Designing a minibinder against PatD

The target is the heterocyst frequency control protein PatD from Cyanobacteriota, and the sequence used here may be just one domain of it.

Target sequence: MMLFDEAIYGGLRSHSESMLAQVSEPGENCAGRAELQPIFAQLQQQFQQQIVTLNLEGLEGAIASLLASLHTEMGKQIRLLGMDLMFLQTARQPETRQQRLTQIGDRLRLLISYCDAAMSIGTKEEG

The starting binder has 70 residues: SKPKEDERLLSAARKFLVNQGAFSEEDKAEAEKLKKESPVKLRDFLIKKAKQNAPKALAEILVEHLSKVQ

In silico complex, binder last:
Amino acid sequence: MMLFDEAIYGGLRSHSESMLAQVSEPGENCAGRAELQPIFAQLQQQFQQQIVTLNLEGLEGAIASLLASLHTEMGKQIRLLGMDLMFLQTARQPETRQQRLTQIGDRLRLLISYCDAAMSIGTKEEG
Amino acid sequence: SKPKEDERLLSAARKFLVNQGAFSEEDKAEAEKLKKESPVKLRDFLIKKAKQNAPKALAEILVEHLSKVQ
Repeated sequence: MMLFDEAIYGGLRSHSESMLAQVSEPGENCAGRAELQPIFAQLQQQFQQQIVTLNLEGLEGAIASLLASLHTEMGKQIRLLGMDLMFLQTARQPETRQQRLTQIGDRLRLLISYCDAAMSIGTKEEG
Repeated sequence: SKPKEDERLLSAARKFLVNQGAFSEEDKAEAEKLKKESPVKLRDFLIKKAKQNAPKALAEILVEHLSKVQ
């Protein structure tokens, strides 16, 4: 029996934190936006290569089902995050840009919460 | 079988809420007490805490799965 490596979810969490730091900085220009896309690409790759591919067959049904639900929600937020980043690139008005940045931050915080939940669930627990 | 799965699910949900800072010291003590009394009582307490202290979307996921604990 092997526990999930907590680094699987920790990596996704770390990329999310890096993006959140960029989004949370004050400013009207897009200097930090150049780094958002490379970090987001890494985040997408982490999810697709290490989380979507996880084999849940070794887990008890209730745990597997909960993790599957979390993985589905992660994918949804990552897809919506990609759309928000695209809209941010085309937004010209400061208020619209700020609304997009706020929404991106909210999605990243939610994604971090999903990662934390998954790591807590994947930790070996003696019954 | 099913009771062991429920116990692990309850333990995982509790651990998550503790790690999120969703539990006061009183909450930790209450959860430990309820664990000894009944899985159903612990379940109901964790559902309450998830709704109060976790992000709405995550709380909904936890509640859906916790509700299956008998």

The site spans two largely helical stretches of the target, Glu60 to Glu73 and Leu110 to Gly127, which mix nonpolar, small polar and acidic residues. The binder meets them with its first and fourth helices. All structures and binding outcomes here come from computation, not experiment. Each mutant is made from, and compared with, the best binder so far, called the template.

Problem. In the binder's fourth helix, Leu58 rests against target Ser113, Tyr114 and Ala117. What does p.Leu58Lys do?

Solution. It is predicted to weaken binding, and the template stays. The model finds no reliable placement for this mutant. A charged amine probably suits this partly nonpolar patch less well than leucine does.

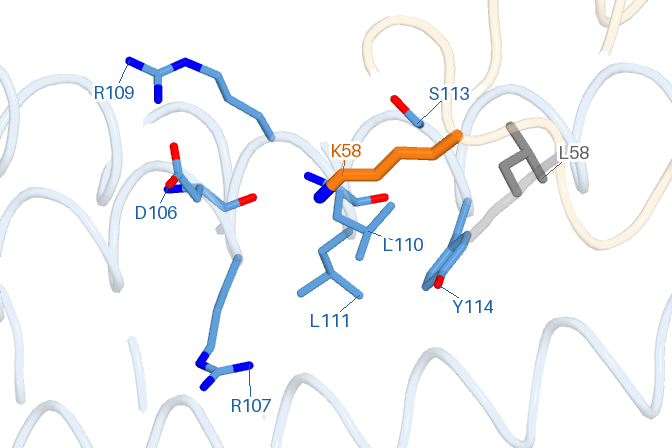
The p.Leu58Lys edit is overlaid on the template's pose, with the old side chain gray, the new one orange and target residues, including Leu110, Ser113 and Tyr114, blue. Throughout, dashed lines are the polar contacts of just the one model drawn; only those that persist from model to model count as bonds in the text.

Problem. Binder Glu5, in the first helix, touches target Glu60 and hydrogen-bonds to the Gly61 backbone. Binder His65, in the fourth, lies against target Ser65 and Leu66 and hydrogen-bonds to Ser69. How do p.Glu5Ser and p.His65Phe fare together?

Solution. The mutant comes out behind in the prediction, with no dependable pose. Phenylalanine cannot make histidine's hydrogen bond and serine has less reach than glutamate, so either edit could be responsible.

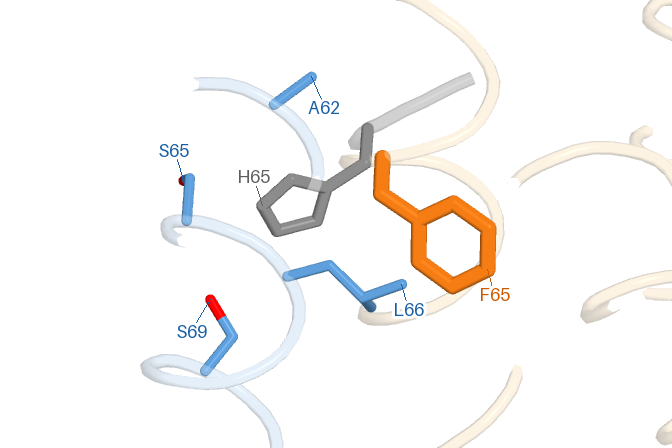
The p.His65Phe edit is shown with target Ala62, Ser65, Leu66 and Ser69.

Problem. In the binder's first helix, Lys4 grazes target Glu60, while binder Arg8 packs against that glutamate and forms a salt bridge with it. What follows from p.Lys4Tyr with p.Arg8Lys?

Solution. The calculation favors the pair, which enters the template. Both new side chains lie against target Glu60, without a salt bridge. That bridge appears dispensable, though neither edit can be credited alone.

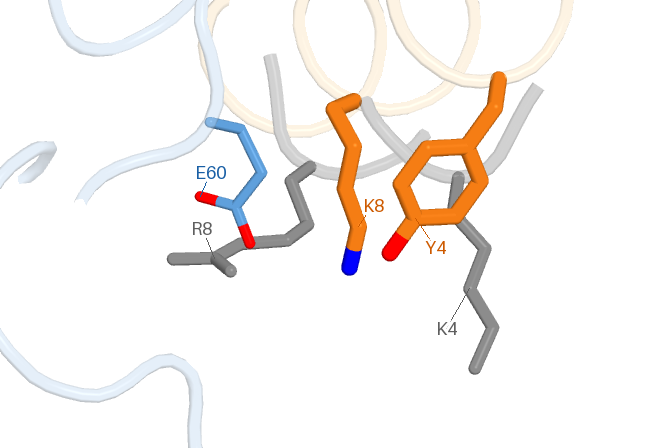
The p.Arg8Lys and p.Lys4Tyr edits appear beside target Glu60.

Problem. Binder Tyr4 leans on target Glu60, and binder Glu5 hydrogen-bonds to the target backbone at Gly61 and Ala62. In the fourth helix, binder Ala57 touches target Leu110. What happens with p.Tyr4Lys, p.Glu5Gln and p.Ala57Glu?

Solution. They are predicted to strengthen binding greatly, and all three carry forward. The restored Lys4 has no lasting contact, Gln5 bonds to the backbone of target Ala62, and Glu57 still touches target Leu110. Removing a negative charge near target Glu60 may help, but the edits are not tested separately.

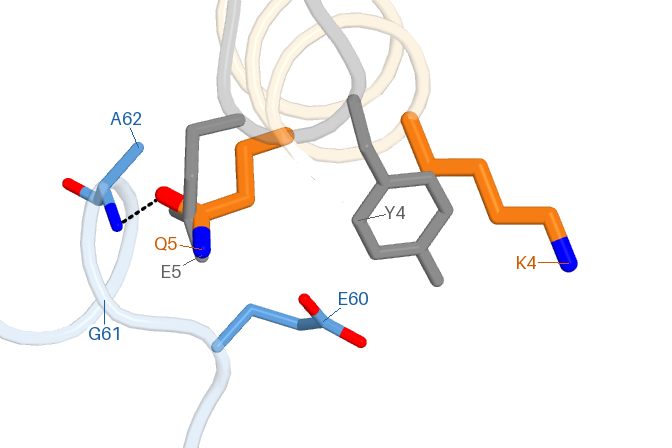
The p.Glu5Gln and p.Tyr4Lys edits are shown with target Glu60, Gly61 and Ala62.

Problem. Binder Lys8 sits against target Glu60 and Ile63. What is the effect of p.Lys8Ala?

Solution. This mutant is more likely to bind, by the model, and becomes the template. Ala8 keeps both contacts. Binder Ser11 gains a hydrogen bond to target Glu125, while binder Gln5 loses its backbone bond and binder Phe16 leaves target Asp116. A methyl group may supply enough packing without the cost of immobilizing a long chain.

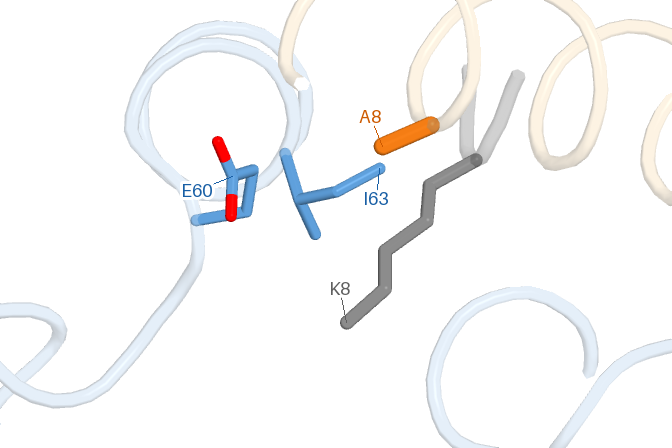
The p.Lys8Ala edit appears with target Glu60 and Ile63.

Problem. Binder Gln5 touches target Glu60. Further along that helix, Lys15 contacts target Glu125 and bonds to the Thr123 backbone. In the fourth helix, binder Ile61 meets target Glu73. How do p.Gln5Ile, p.Lys15His and p.Ile61Tyr perform?

Solution. They fall far behind in the prediction, and no trustworthy complex emerges. Histidine may lack lysine's reach, tyrosine may crowd the interface, or isoleucine may suit the polar surroundings of binder position 5 poorly.

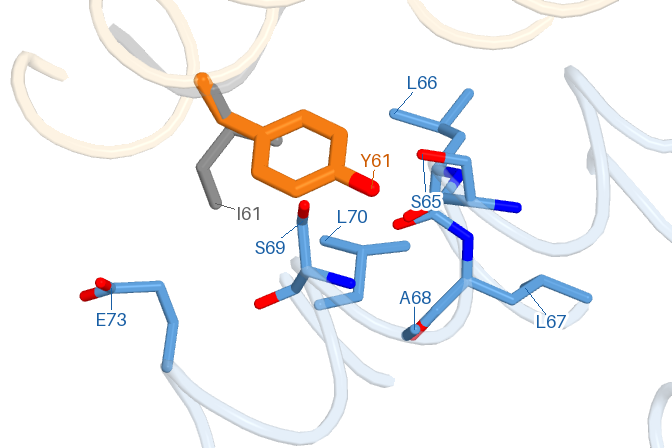
The p.Ile61Tyr edit is overlaid on the template's pose near target Leu66, Ser69, Leu70 and Glu73.

Problem. Binder Ala8 contacts target Glu60 and Ile63. What if p.Ala8Arg brings back the starting residue?

Solution. The calculation strongly disfavors it. Arg8 only brushes target Ile63 and Glu125 and forms no salt bridge. Binder Gln5 and Phe16 regain their earlier contacts, but binder Lys15 loses target Thr123 and Glu125. The long side chain plausibly shifts how the first helix sits.

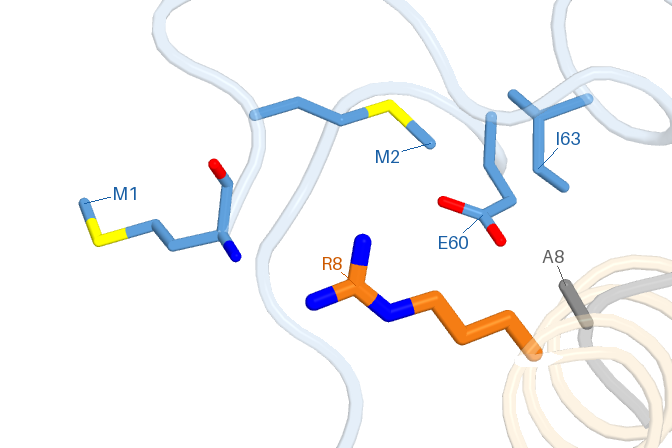
The p.Ala8Arg edit is shown with target Met1, Met2, Glu60 and Ile63.

Problem. Binder Leu58 rests on target Tyr114 and Ala117, and binder Ile61 on target Glu73. What comes of p.Leu58Gln with p.Ile61Arg?

Solution. Binding is predicted to weaken sharply, and the model cannot place the binder with confidence. Although arginine could in principle pair with target Glu73, losing two hydrophobic side chains probably costs more.

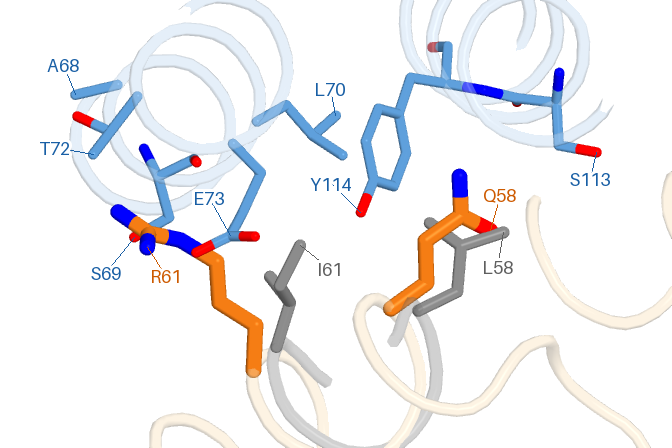
The p.Ile61Arg and p.Leu58Gln edits are overlaid on the template's pose near target Leu70, Glu73, Ser113 and Tyr114.

Problem. In the binder's first helix, Phe16 contacts target Leu66, Leu70, Ala117 and Ile121, while binder Gln20 skims target Ser113 and Ala117. Binder Leu58 touches target Tyr114 and Ala117. Where do p.Phe16Ala, p.Gln20Ile and p.Leu58Arg lead?

Solution. The mutant is far less likely to bind, by the model, and its pose is uncertain. Lost nonpolar bulk and a newly introduced charge are both plausible causes.

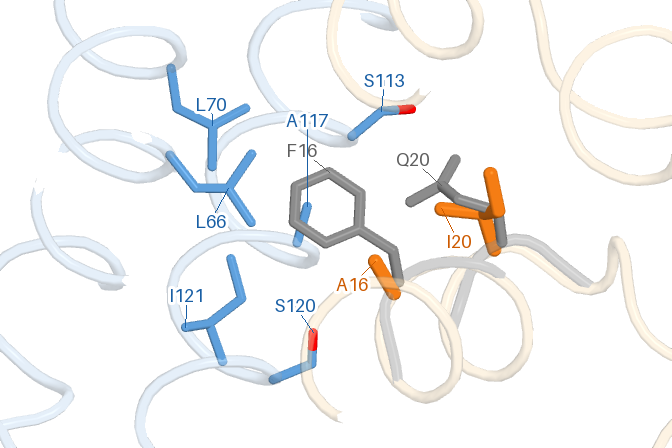
The p.Phe16Ala and p.Gln20Ile edits are overlaid on the template's pose near target Leu66, Leu70, Ser113, Ala117 and Ile121.

Problem. Ser11, in the binder's first helix, hydrogen-bonds to target Glu125. What does p.Ser11Asp change?

Solution. Predicted binding is about the same, so the template keeps serine. Asp11 puts its negative charge close to target Glu125. The contacts do not explain why this is tolerated.

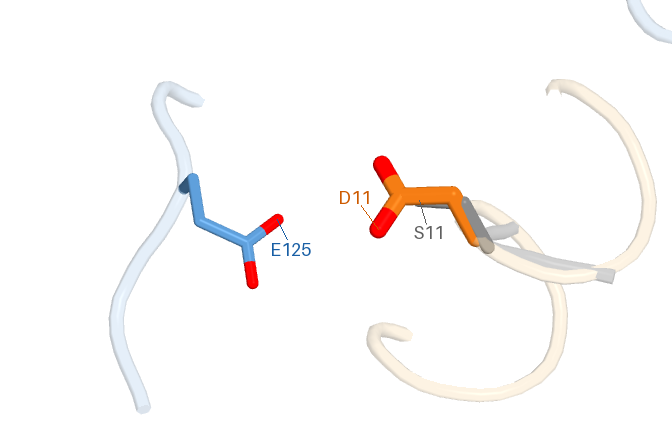
The p.Ser11Asp edit appears beside target Glu125.

Problem. Binder Gln5 touches target Glu60, and binder Ser11 bonds to target Glu125. How does p.Gln5Phe with p.Ser11His compare?

Solution. It comes out far behind in the prediction. Phe5 lies on target Gly61 and Ala62, and His11 finds no steady partner. Binder Leu9 gains target Leu66, and binder Lys15 and Gln20 gain bonds to the target backbone. However, binder Ala8 and His65 lose packing against target Ile63 and Ser69, respectively. The larger side chains may force a less favorable seating.

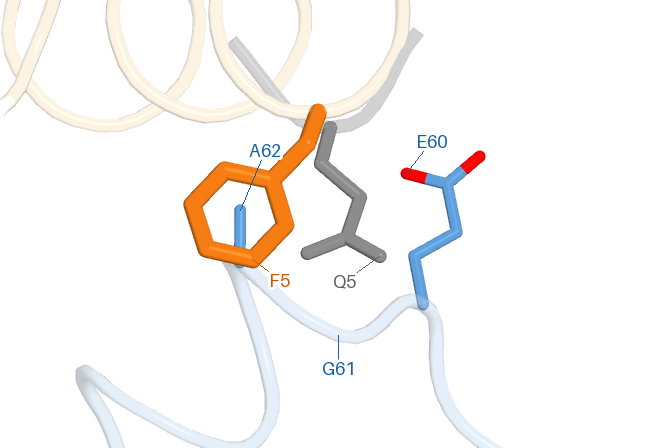
The p.Gln5Phe edit is shown with target Glu60, Gly61 and Ala62.

Problem. Binder His65 nestles against target Ser65, Leu66 and Ser69, hydrogen-bonding to the last of these. What does p.His65Asn do?

Solution. The edit is heavily disfavored by the calculation, which yields no reliable pose. Asparagine can also hydrogen-bond, so the reach and packing surface of the histidine ring probably matter.

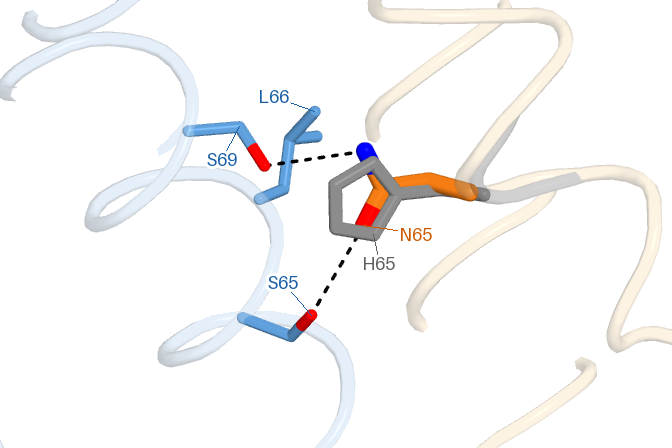
The p.His65Asn edit appears with target Ser65, Leu66 and Ser69.

Problem. Binder Ile61 lies against target Glu73. How does p.Ile61Lys fare?

Solution. It is predicted to weaken binding greatly, leaving no well-defined complex. This position seems to need compact nonpolar packing more than a charge opposite to its neighbor's.

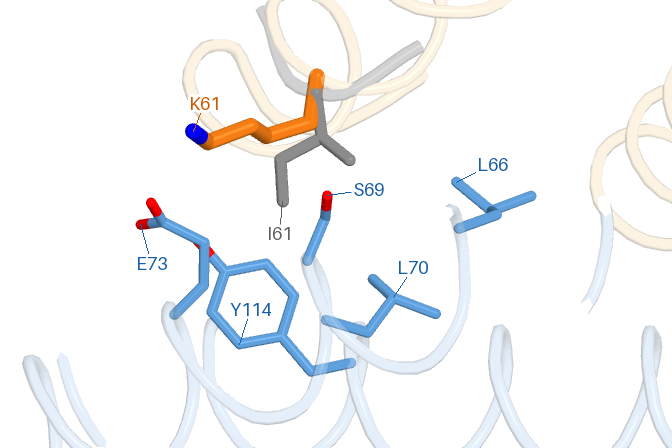
The p.Ile61Lys edit is shown with target Leu66, Leu70, Glu73 and Tyr114.

Problem. Leu9, in the binder's first helix, has only glancing contact with target Ala62, Ile63 and Leu66. What follows from p.Leu9Val?

Solution. By the model, the mutant is much less likely to bind. Val9 settles against target Ala62, binder Gln5 moves from target Glu60 to Ala62, and binder Ser11 loses its bond to target Glu125. Valine's shorter reach and lower helix propensity may unsettle this segment.

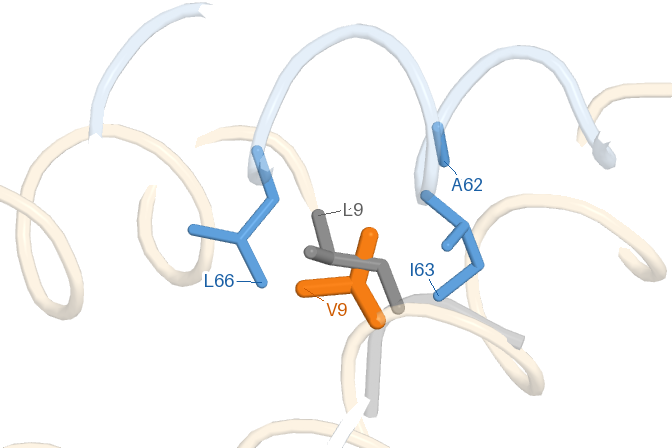
The p.Leu9Val edit appears with target Ala62, Ile63 and Leu66.

Problem. Binder Phe16 spans target Leu66, Leu70, Ala117 and Ile121. What is the effect of p.Phe16Ile?

Solution. It comes out ahead in the prediction and joins the template. Ile16 keeps only target Ala117 and Ile121. Binder Lys15 gains packing against target Ile121, and binder Gln20 bonds to the backbone of target Ser113. Binder Gln5 trades target Glu60 for a bond to the Ala62 backbone. A smaller hydrophobic residue may let the helix fit more closely.

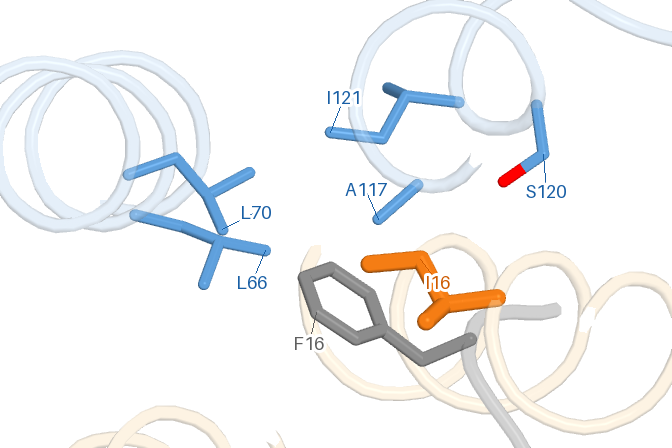
The p.Phe16Ile edit is shown with target Leu66, Leu70, Ala117 and Ile121.

Problem. Asn19, in the binder's first helix, touches target Asp116 and Ser120. What happens with p.Asn19Thr?

Solution. The calculation finds little difference, and asparagine stays. Thr19 retains only target Asp116, suggesting that the other contact adds little.

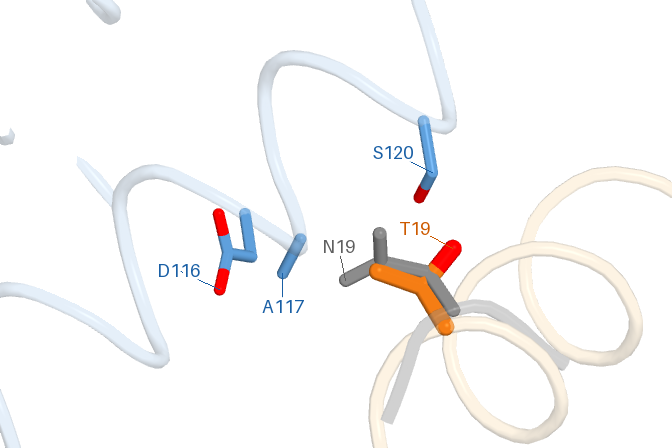
The p.Asn19Thr edit appears with target Asp116, Ala117 and Ser120.

Problem. Binder Gln5 rests on target Gly61 and bonds to the Ala62 backbone. How does p.Gln5Asn compare?

Solution. The two are about level in the prediction, so glutamine remains. Asn5 touches target Ala62 and bonds to the target backbone at both Gly61 and Ala62. Either amide seems able to serve here.

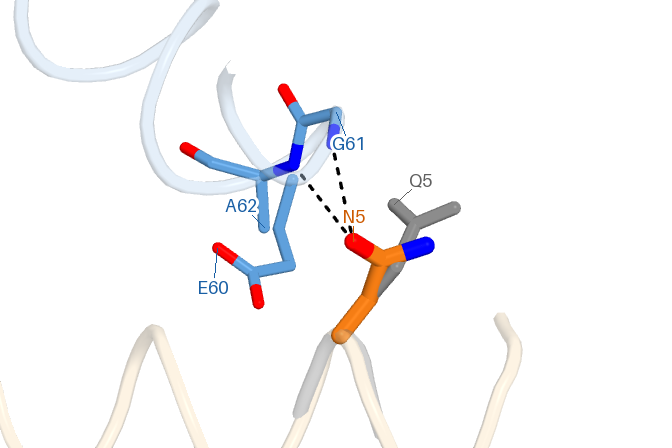
The p.Gln5Asn edit is shown with target Glu60, Gly61 and Ala62.

Problem. Binder Gln20 hydrogen-bonds to the backbone of target Ser113. What does p.Gln20Ala do?

Solution. Predicted binding hardly changes, and the template stays. Ala20 makes no lasting contact, binder Asn19 leaves target Asp116, and binder Leu58 loses its packing against target Tyr114 and Ala117. The contacts do not explain why these losses cost so little.

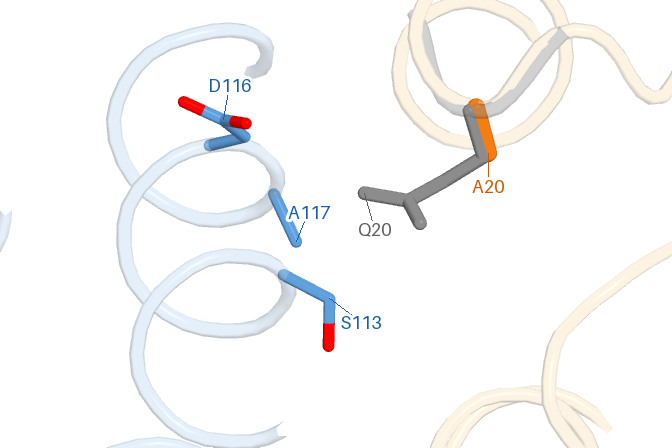
The p.Gln20Ala edit appears with target Ser113, Asp116 and Ala117.

The best design of the series carries p.Glu5Gln, p.Arg8Ala, p.Phe16Ile and p.Ala57Glu relative to the start. It comes out far ahead of the start in the prediction, with a confidently modelled interface.

Final sequence: SKPKQDEALLSAARKILVNQGAFSEEDKAEAEKLKKESPVKLRDFLIKKAKQNAPKELAEILVEHLSKVQ

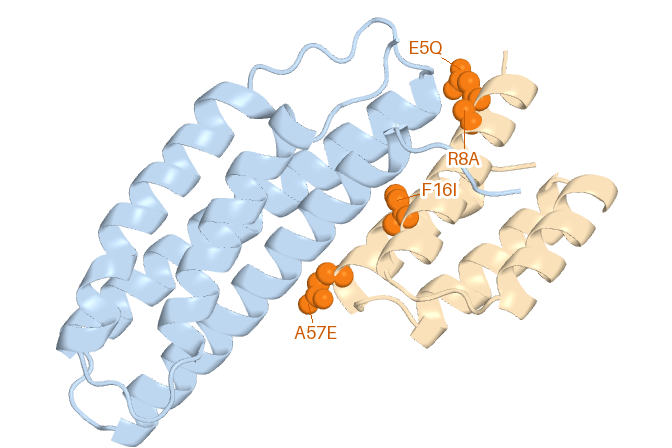
The whole final complex shows the target in pale blue and the binder in pale orange, with side chains that differ from the start as orange spheres.

Along the binder's first helix, the predictions favor nonpolar side chains of particular sizes: alanine at position 8 against target Glu60 and Ile63, leucine at 9 against target Leu66, and isoleucine at 16 against target Ala117 and Ile121. Either amide works at position 5, beside the target backbone at Gly61 and Ala62. Binder Ala12 and Lys15 also contact the target around Ile121, but neither is tested alone. Positions 11, 19 and 20 tolerate the single edits tried.

On the binder's fourth helix, the predictions favor keeping hydrophobic Leu58 and Ile61 near target Tyr114, and His65 bonded to target Ser69. Binder Glu57 belongs to a favored combination, though its own share is unknown. The calculations argue against arginine at binder position 8, lysine at 58 or 61, valine at 9 and asparagine at 65. Although the site has several acidic residues, the predictions reward a close fit more than added positive charge.